The target is a JAB domain-containing protein from Paenibacillus; the sequence shown may be just one domain of it.

Target sequence: MSLSLSYPNNEARTSITKAAYSMLLDYCGSILPNEACGVLAREKERHSIDIILPIRNIHPHPSDSFYFDPEEWTAACFSMEKNRQQLVGFFHSHPNTAAIPSNRDGEGFHFHSGFQYWIISLTDPSAPVVQPYRHQDGVFMPAQLVFA

Starting binder, a 76-residue miniprotein: MNEEYKRLLFERLKKMVKKLLEKIRIGVEYTGFGNPEKEFEKAKKFLVKLMVEEMKLKLGPEFDEEIEKFAKELLQ

Here is the predicted structure of the unmutated complex.
Amino acid sequence: MSLSLSYPNNEARTSITKAAYSMLLDYCGSILPNEACGVLAREKERHSIDIILPIRNIHPHPSDSFYFDPEEWTAACFSMEKNRQQLVGFFHSHPNTAAIPSNRDGEGFHFHSGFQYWIISLTDPSAPVVQPYRHQDGVFMPAQLVFA
Amino acid sequence: MNEEYKRLLFERLKKMVKKLLEKIRIGVEYTGFGNPEKEFEKAKKFLVKLMVEEMKLKLGPEFDEEIEKFAKELLQ
Repeated sequence: MSLSLSYPNNEARTSITKAAYSMLLDYCGSILPNEACGVLAREKERHSIDIILPIRNIHPHPSDSFYFDPEEWTAACFSMEKNRQQLVGFFHSHPNTAAIPSNRDGEGFHFHSGFQYWIISLTDPSAPVVQPYRHQDGVFMPAQLVFA
Repeated sequence: MNEEYKRLLFERLKKMVKKLLEKIRIGVEYTGFGNPEKEFEKAKKFLVKLMVEEMKLKLGPEFDEEIEKFAKELLQ
């Protein structure tokens, strides 16, 4: 039997500061039993995510779905531009399911390969599971989380 | 203060609005709920309101008519 397995060449690493990570988890926990959502950003000259911008979830069924408040999303975009912050990606939480994209997470969306999509599972709120993803050709690809 | 500077700033702010509209569409598409065209139009109206306030603050009243004209063009 020959070994033909190779590493994925585009397995990405993504970096976040400890302060931003703590803020992300605190926010997601504070929204339970609903899904939290928001923006991951960094200061222009930085390499790591160091800014979390929460966005209100206005989905009519917020315990298992999310939908950005358009006004808060717009204000976040405006704030990032004013403060010279770069959009890195988006996050949402799963209060009762694993940090794996659901069918809903993957359907009807336009995902861009240049952004990251983070899922935070809070099935055990004392031990959250955080999984970054990139999206390429209709597939969510796990990325390795690194602390700055 | 300097009118030439304010002219350059106005052009930069107009470019910023167009850049922000592109970013706003990305987030509307990420959430995927509702009617994305309708939700984008809501977000655009709010952005234009914020930008009109920002432009008036930075440019002063002599630019008010041009700012309002730009806003109308964006909203059709």

The target's site combines a helix bearing Trp73, Thr74, Cys77, Phe78 and Glu81 with strands and loops rich in aromatic residues, including Tyr67, Phe68 and Phe90. All structures and binding outcomes here are computed predictions, with no measurements behind them.

Each step mutates the reference, the best binder so far, and mutations are carried forward only where stated.

## Step 1

Binder Met16 touches target Glu81, while binder Glu54 meets target Phe78 and forms a salt bridge with Lys82. Would p.Met16Ala with p.Glu54Tyr help or hurt the interaction?

Prediction: Hurt, badly. Ala16 hardly reaches Glu81, and Tyr54 lies against Phe78 and Lys82 without the charge pairing. Neither mutation can be blamed alone.

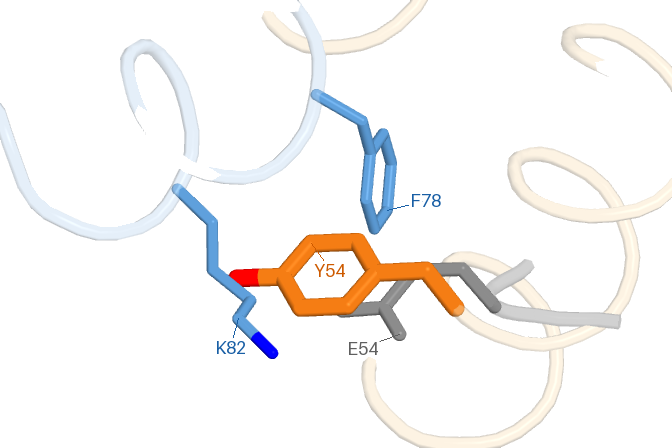
Binder p.Glu54Tyr beside target Phe78 and Lys82, with the old side chain gray, the new one orange and target residues blue. Only one of the repeated predictions is pictured each time, with dashes for its possible hydrogen bonds; the discussion ignores those that don't recur across predictions.

## Step 2

Binder Tyr30, in helix 1, nestles among target Phe66, Phe68, Phe90, Phe111 and Tyr117 and hydrogen-bonds to His92. If you tried p.Tyr30His, what outcome would you anticipate?

Prediction: A steep decline. His30 picks up target Phe109 and His112 but loses Phe66, Phe68 and His92. The smaller, more polar ring probably fills this aromatic pocket poorly.

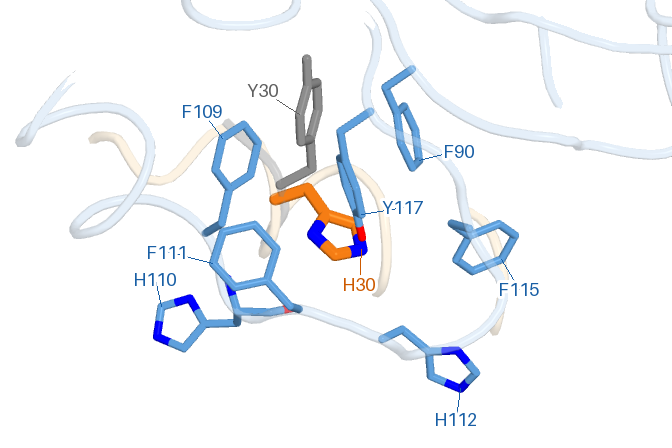
Binder p.Tyr30His with target residues including Phe90, Phe111 and Tyr117.

## Step 3

Binder Lys19 forms a salt bridge with target Glu81, and binder Phe46 rests against target Glu71 and Thr74. Is p.Lys19Ile with p.Phe46Arg a gain-of-affinity pair?

Prediction: No, expected affinity falls sharply. No reliable bound arrangement emerges, so contacts cannot explain the loss.

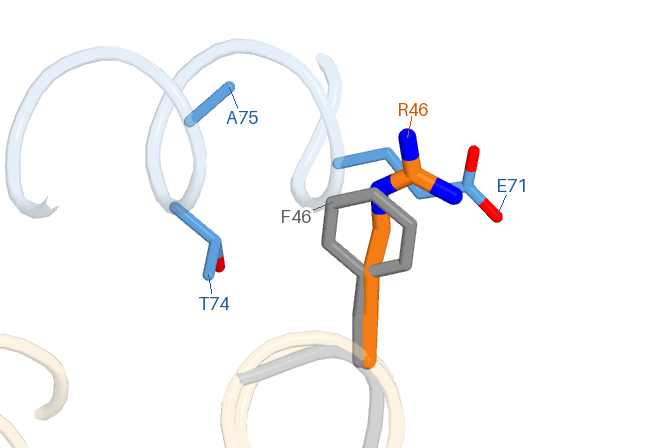
Binder p.Phe46Arg, overlaid on the reference pose, near target Glu71, Thr74 and Ala75.

## Step 4

Binder loop residue Phe33 touches target His59, Pro60 and Tyr67. Hypothetically, would p.Phe33Leu make binding worse or better?

Prediction: Worse. Leu33 keeps His59 and Tyr67, adding a backbone hydrogen bond to the latter, but loses Pro60. Binder Tyr30 also loses its bond to target His92. A flat ring may suit Tyr67 better than a branched chain.

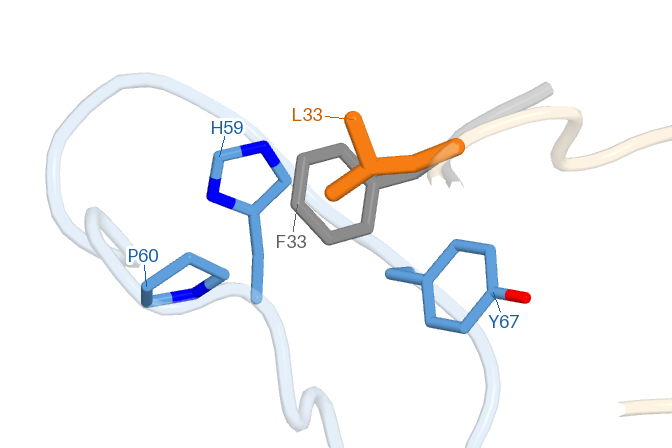
Binder p.Phe33Leu beside target His59, Pro60 and Tyr67.

## Step 5

In binder helix 1, Gly27 grazes target Phe68, Trp73 and Phe90, and binder Glu29 touches target His110. Would p.Gly27Leu with p.Glu29Leu help or hurt?

Prediction: Hurt, greatly. Leu27 meets Phe68 and Trp73, but Leu29 has no lasting partner, and binder Ile24 loses its backbone hydrogen bond to target Trp73. Crowding at 27 or lost polarity at 29 could be responsible.

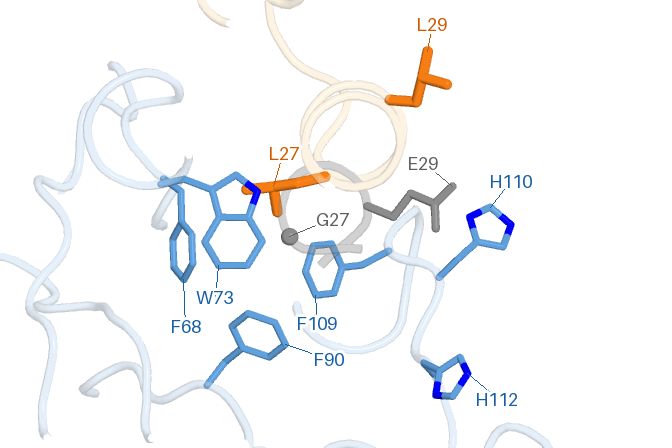
Binder p.Gly27Leu and p.Glu29Leu with target residues including Phe68, Trp73 and His110.

## Step 6

Binder Glu29 contacts target His110, and Leu47 in binder helix 2 contacts target Thr74. What would you anticipate from p.Glu29Arg with p.Leu47Phe?

Prediction: A large decline. The binder cannot be placed with confidence, leaving the roles of charge reversal and added bulk unresolved.

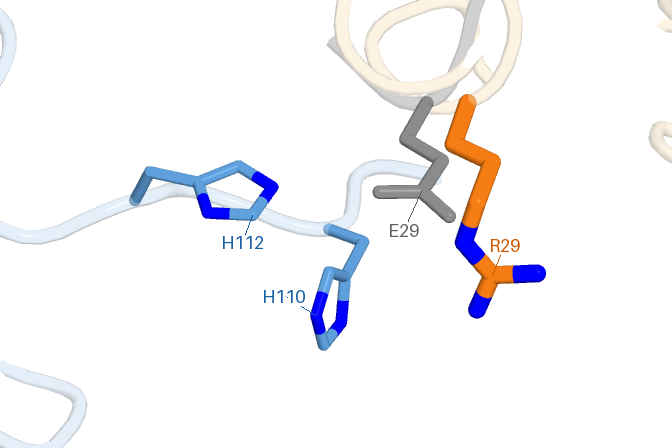
Binder p.Glu29Arg near target His110 and His112.

## Step 7

Met16, in binder helix 1, leans against target Glu81. Is p.Met16Leu a gain-of-affinity mutation?

Prediction: No, modelled affinity is about the same. Leu16 keeps that contact, probably because it is similar in size and hydrophobicity. The salt bridge from binder Glu54 to target Lys82 disappears without evident cost.

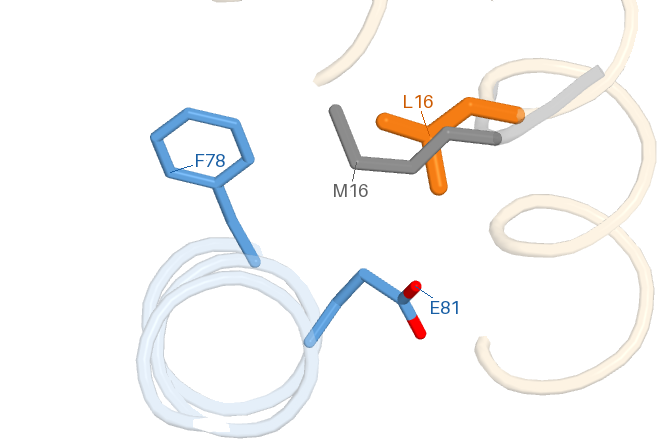
Binder p.Met16Leu beside target Phe78 and Glu81.

## Step 8

Binder Leu20 sits against target Cys77, Phe78 and Glu81, while binder Gly27 skims target Phe68, Trp73 and Phe90. Would p.Leu20Met with p.Gly27Tyr make binding worse or better?

Prediction: Much worse. No dependable complex is obtained. Tyrosine may be too large for position 27, although its effect is not isolated.

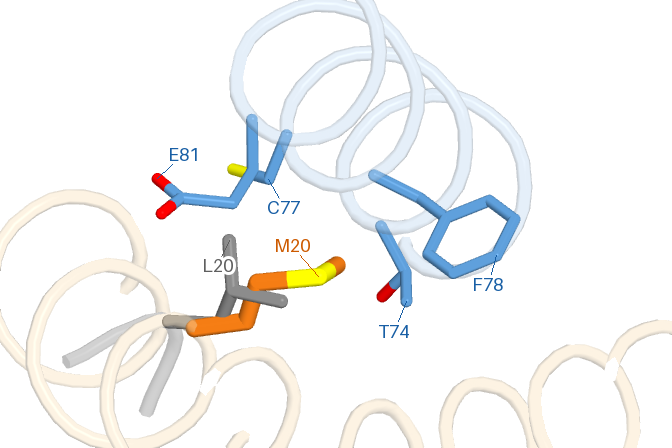
Binder p.Leu20Met near target Thr74, Cys77, Phe78 and Glu81.

## Step 9

Binder Lys23 lies along target Trp73, Cys77 and Leu87. Binder Ile24 touches target Thr74 and Cys77, and its backbone hydrogen-bonds to Trp73. Would p.Lys23Gly with p.Ile24Leu help or hurt?

Prediction: Hurt. Leu24 retains its partners and adds packing against Trp73, which Gly23 only brushes. Glycine plausibly costs both contact surface and helix stability, though either mutation could contribute.

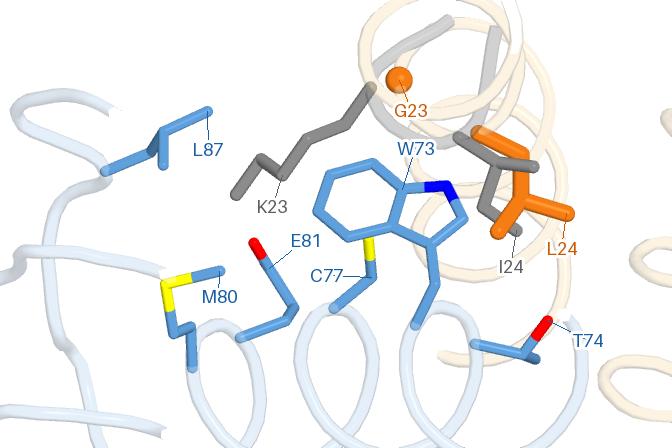
Binder p.Lys23Gly and p.Ile24Leu with target residues including Trp73, Cys77 and Leu87.

## Step 10

Binder Leu20 covers Cys77, Phe78 and Glu81 on the target helix. If you tried p.Leu20Gly, what would you expect for binding?

Prediction: A decline. Gly20 loses Phe78 and scarcely reaches the others, and binder Tyr30 loses its bond to target His92. Removing the side chain likely leaves a gap between the helices.

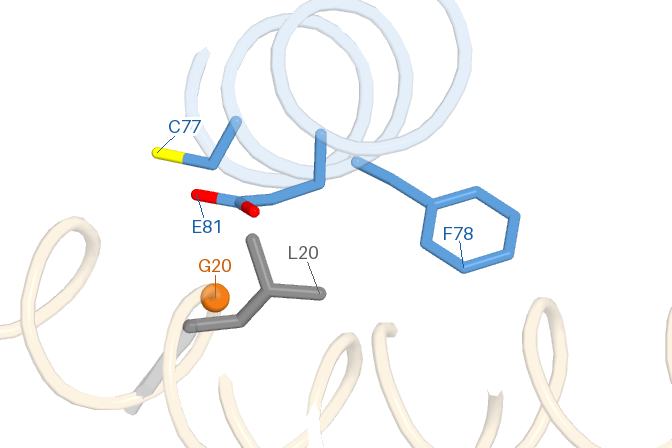
Binder p.Leu20Gly beside target Cys77, Phe78 and Glu81.

## Step 11

Binder Phe33 contacts target His59, Pro60 and Tyr67, and Met51 in binder helix 2 contacts target Phe78. Does p.Phe33Tyr with p.Met51Ile raise affinity?

Prediction: Yes, computed affinity improves, and both mutations enter the reference. Position 33 stays aromatic and 51 hydrophobic, with the same partners, so the contacts do not explain the gain.

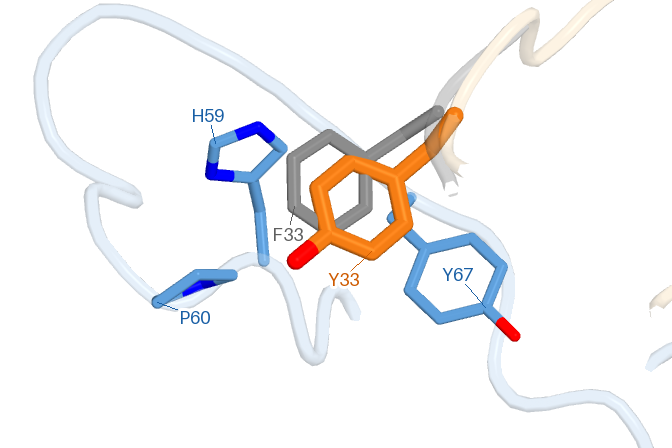
Binder p.Phe33Tyr beside target His59, Pro60 and Tyr67.

## Step 12

Binder Tyr30 now sits among target Phe66, Phe68, Phe90 and Tyr117, hydrogen-bonding to His92 and the Phe91 backbone. Hypothetically, would p.Tyr30Ile make binding worse or better?

Prediction: Worse. Ile30 retains only Phe90. As with histidine, the pocket seems to miss tyrosine's long reach and hydroxyl group.

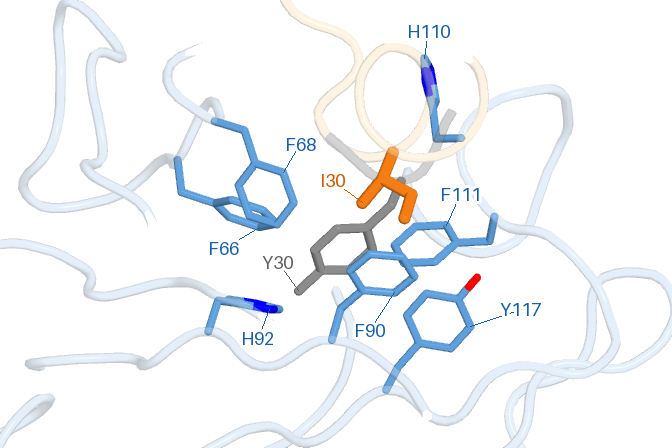
Binder p.Tyr30Ile with target residues including Phe66, Phe68, Phe90 and His92.

## Step 13

Glu54, in binder helix 2, touches target Phe78 and pairs with Lys82. Would p.Glu54Asp help or hurt the interaction?

Prediction: Help, and Asp54 joins the reference. Both contacts persist. The shorter acid may lose less freedom on binding, but the contacts alone offer no explanation.

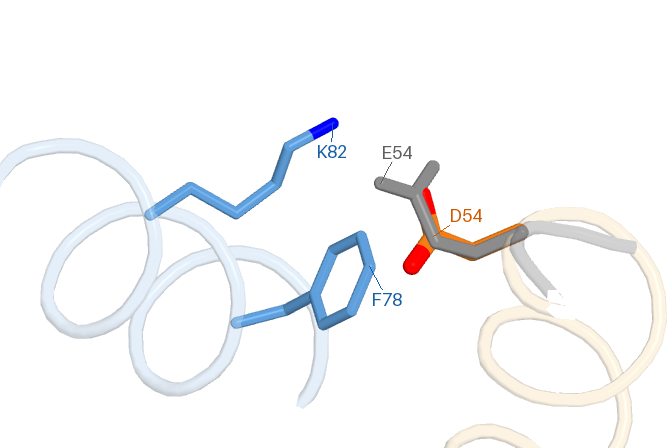
Binder p.Glu54Asp beside target Phe78 and Lys82.

## Step 14

Binder Glu29 touches target His110 and hydrogen-bonds to His112, while binder loop residue Gly34 has no consistent partner. What would you anticipate from p.Glu29Asp with p.Gly34Pro?

Prediction: An improvement, and the reference takes both. Asp29 keeps the histidine contacts, and Pro34 settles against target Tyr67. Binder Tyr33 trades target His59 and Pro60 for a hydrogen bond to the Phe68 backbone, while binder Glu39 loses its bond to Tyr67. Proline may stiffen the loop usefully, but the credit cannot be divided.

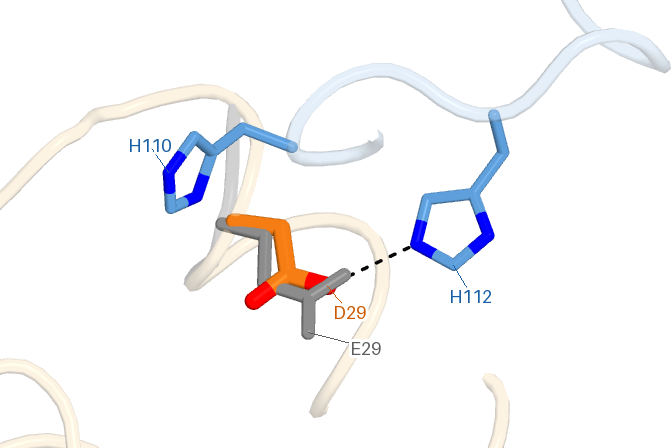
Binder p.Glu29Asp beside target His110 and His112.

## Step 15

Arg12, in binder helix 1, makes no sustained target contact. Is p.Arg12Asp a gain-of-affinity mutation?

Prediction: No, expected affinity is essentially unchanged. Asp12 also stays clear of the target, which probably explains why charge reversal is tolerated.

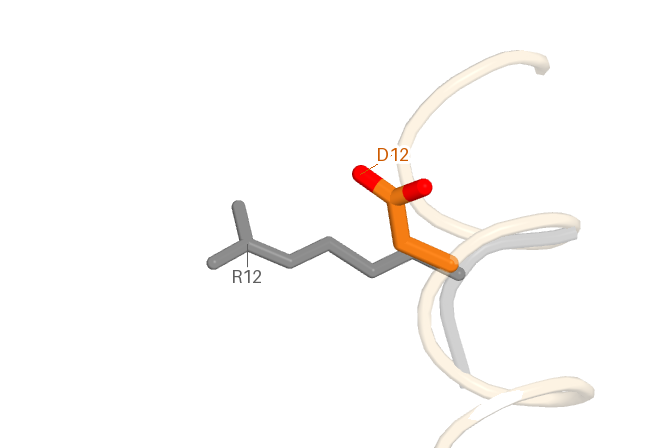
Binder p.Arg12Asp, with no target residue close enough to draw.

## Step 16

Lys69, in binder helix 3, has no regular target partner. Would p.Lys69Glu make binding worse or better?

Prediction: Neither. Glu69 finds no partner either, so its charge presumably matters little to the interface.

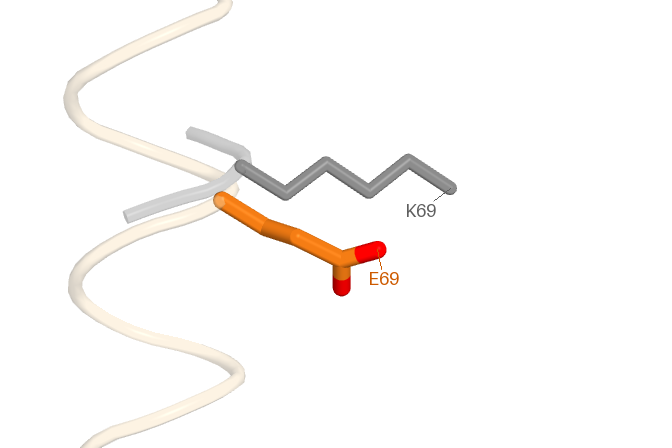
Binder p.Lys69Glu, with no target residue near enough to show.

## Step 17

In binder helix 2, Ala43 lightly brushes target Pro70 and Thr74, and binder Phe46 rests on target Glu71 and Thr74. Would p.Ala43Ser with p.Phe46Lys help or hurt?

Prediction: Hurt, severely. Ser43 hydrogen-bonds to Thr74 and the Pro70 backbone, and Lys46 keeps the old partners. However, the binder shifts: its Lys23 leaves target Trp73 and Leu87, and its Ile26 leaves target Phe90. The lost ring may have braced the original orientation.

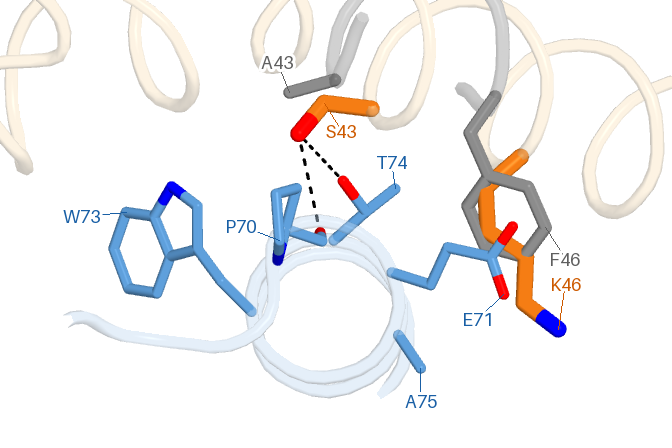
Binder p.Ala43Ser and p.Phe46Lys with target residues including Pro70, Glu71 and Thr74.

## Step 18

Binder Lys23 contacts target Trp73, Cys77 and Leu87, while binder Ala43 just reaches target Pro70 and Thr74. If you tried p.Lys23Ile with p.Ala43Ser, what would you anticipate?

Prediction: Essentially no change. Ile23 keeps only Trp73, and Ser43 again bonds to Pro70 and Thr74, so gains and losses may cancel. Tolerance of serine here points toward binder Lys46 as the problem in step 17, without proving it.

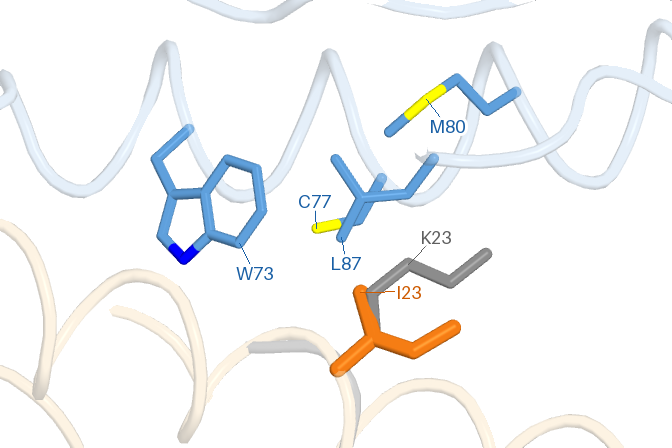
Binder p.Lys23Ile near target Trp73, Cys77, Met80 and Leu87.

## The resulting design

The best design is the reference from step 14, carrying p.Glu29Asp, p.Phe33Tyr, p.Gly34Pro, p.Met51Ile and p.Glu54Asp. It is predicted to bind far better than the starting binder, with a confidently modelled interface.

Final sequence: MNEEYKRLLFERLKKMVKKLLEKIRIGVDYTGYPNPEKEFEKAKKFLVKLIVEDMKLKLGPEFDEEIEKFAKELLQ

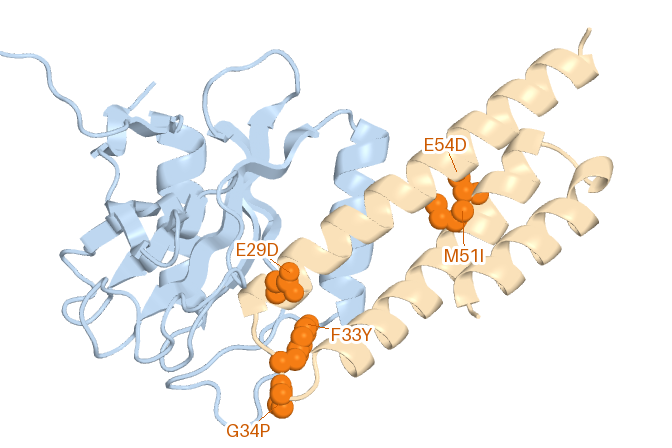
The final complex, with the target pale blue, the binder pale orange and side chains that differ from the start as orange spheres.

## What this target wants

The predictions favor tyrosine at binder position 30, filling the target's aromatic pocket and hydrogen-bonding to His92 and the Phe91 backbone. In the binder loop, they favor an aromatic residue at 33 and proline at 34 against target Tyr67, with aspartate at 29 beside target His110 and His112. Those last two choices are supported only as a pair.

Along the target helix, the predictions favor hydrophobic side chains at binder positions 20, 24, 46, 47, 50 and 51, together covering target Thr74, Cys77 and Phe78. Binder position 23 appears to need a side chain reaching target Trp73, position 16 accepts methionine or leucine, and position 54 prefers aspartate to glutamate, although its salt bridge is absent from the final model.

The clearest changes to avoid in the binder are smaller residues at 30, leucine at 33 and glycine at 20. Bulk at 27, glycine at 23, loss of the acid at 29 and positive charge at 46 also look unfavorable, but that evidence comes only from paired mutations.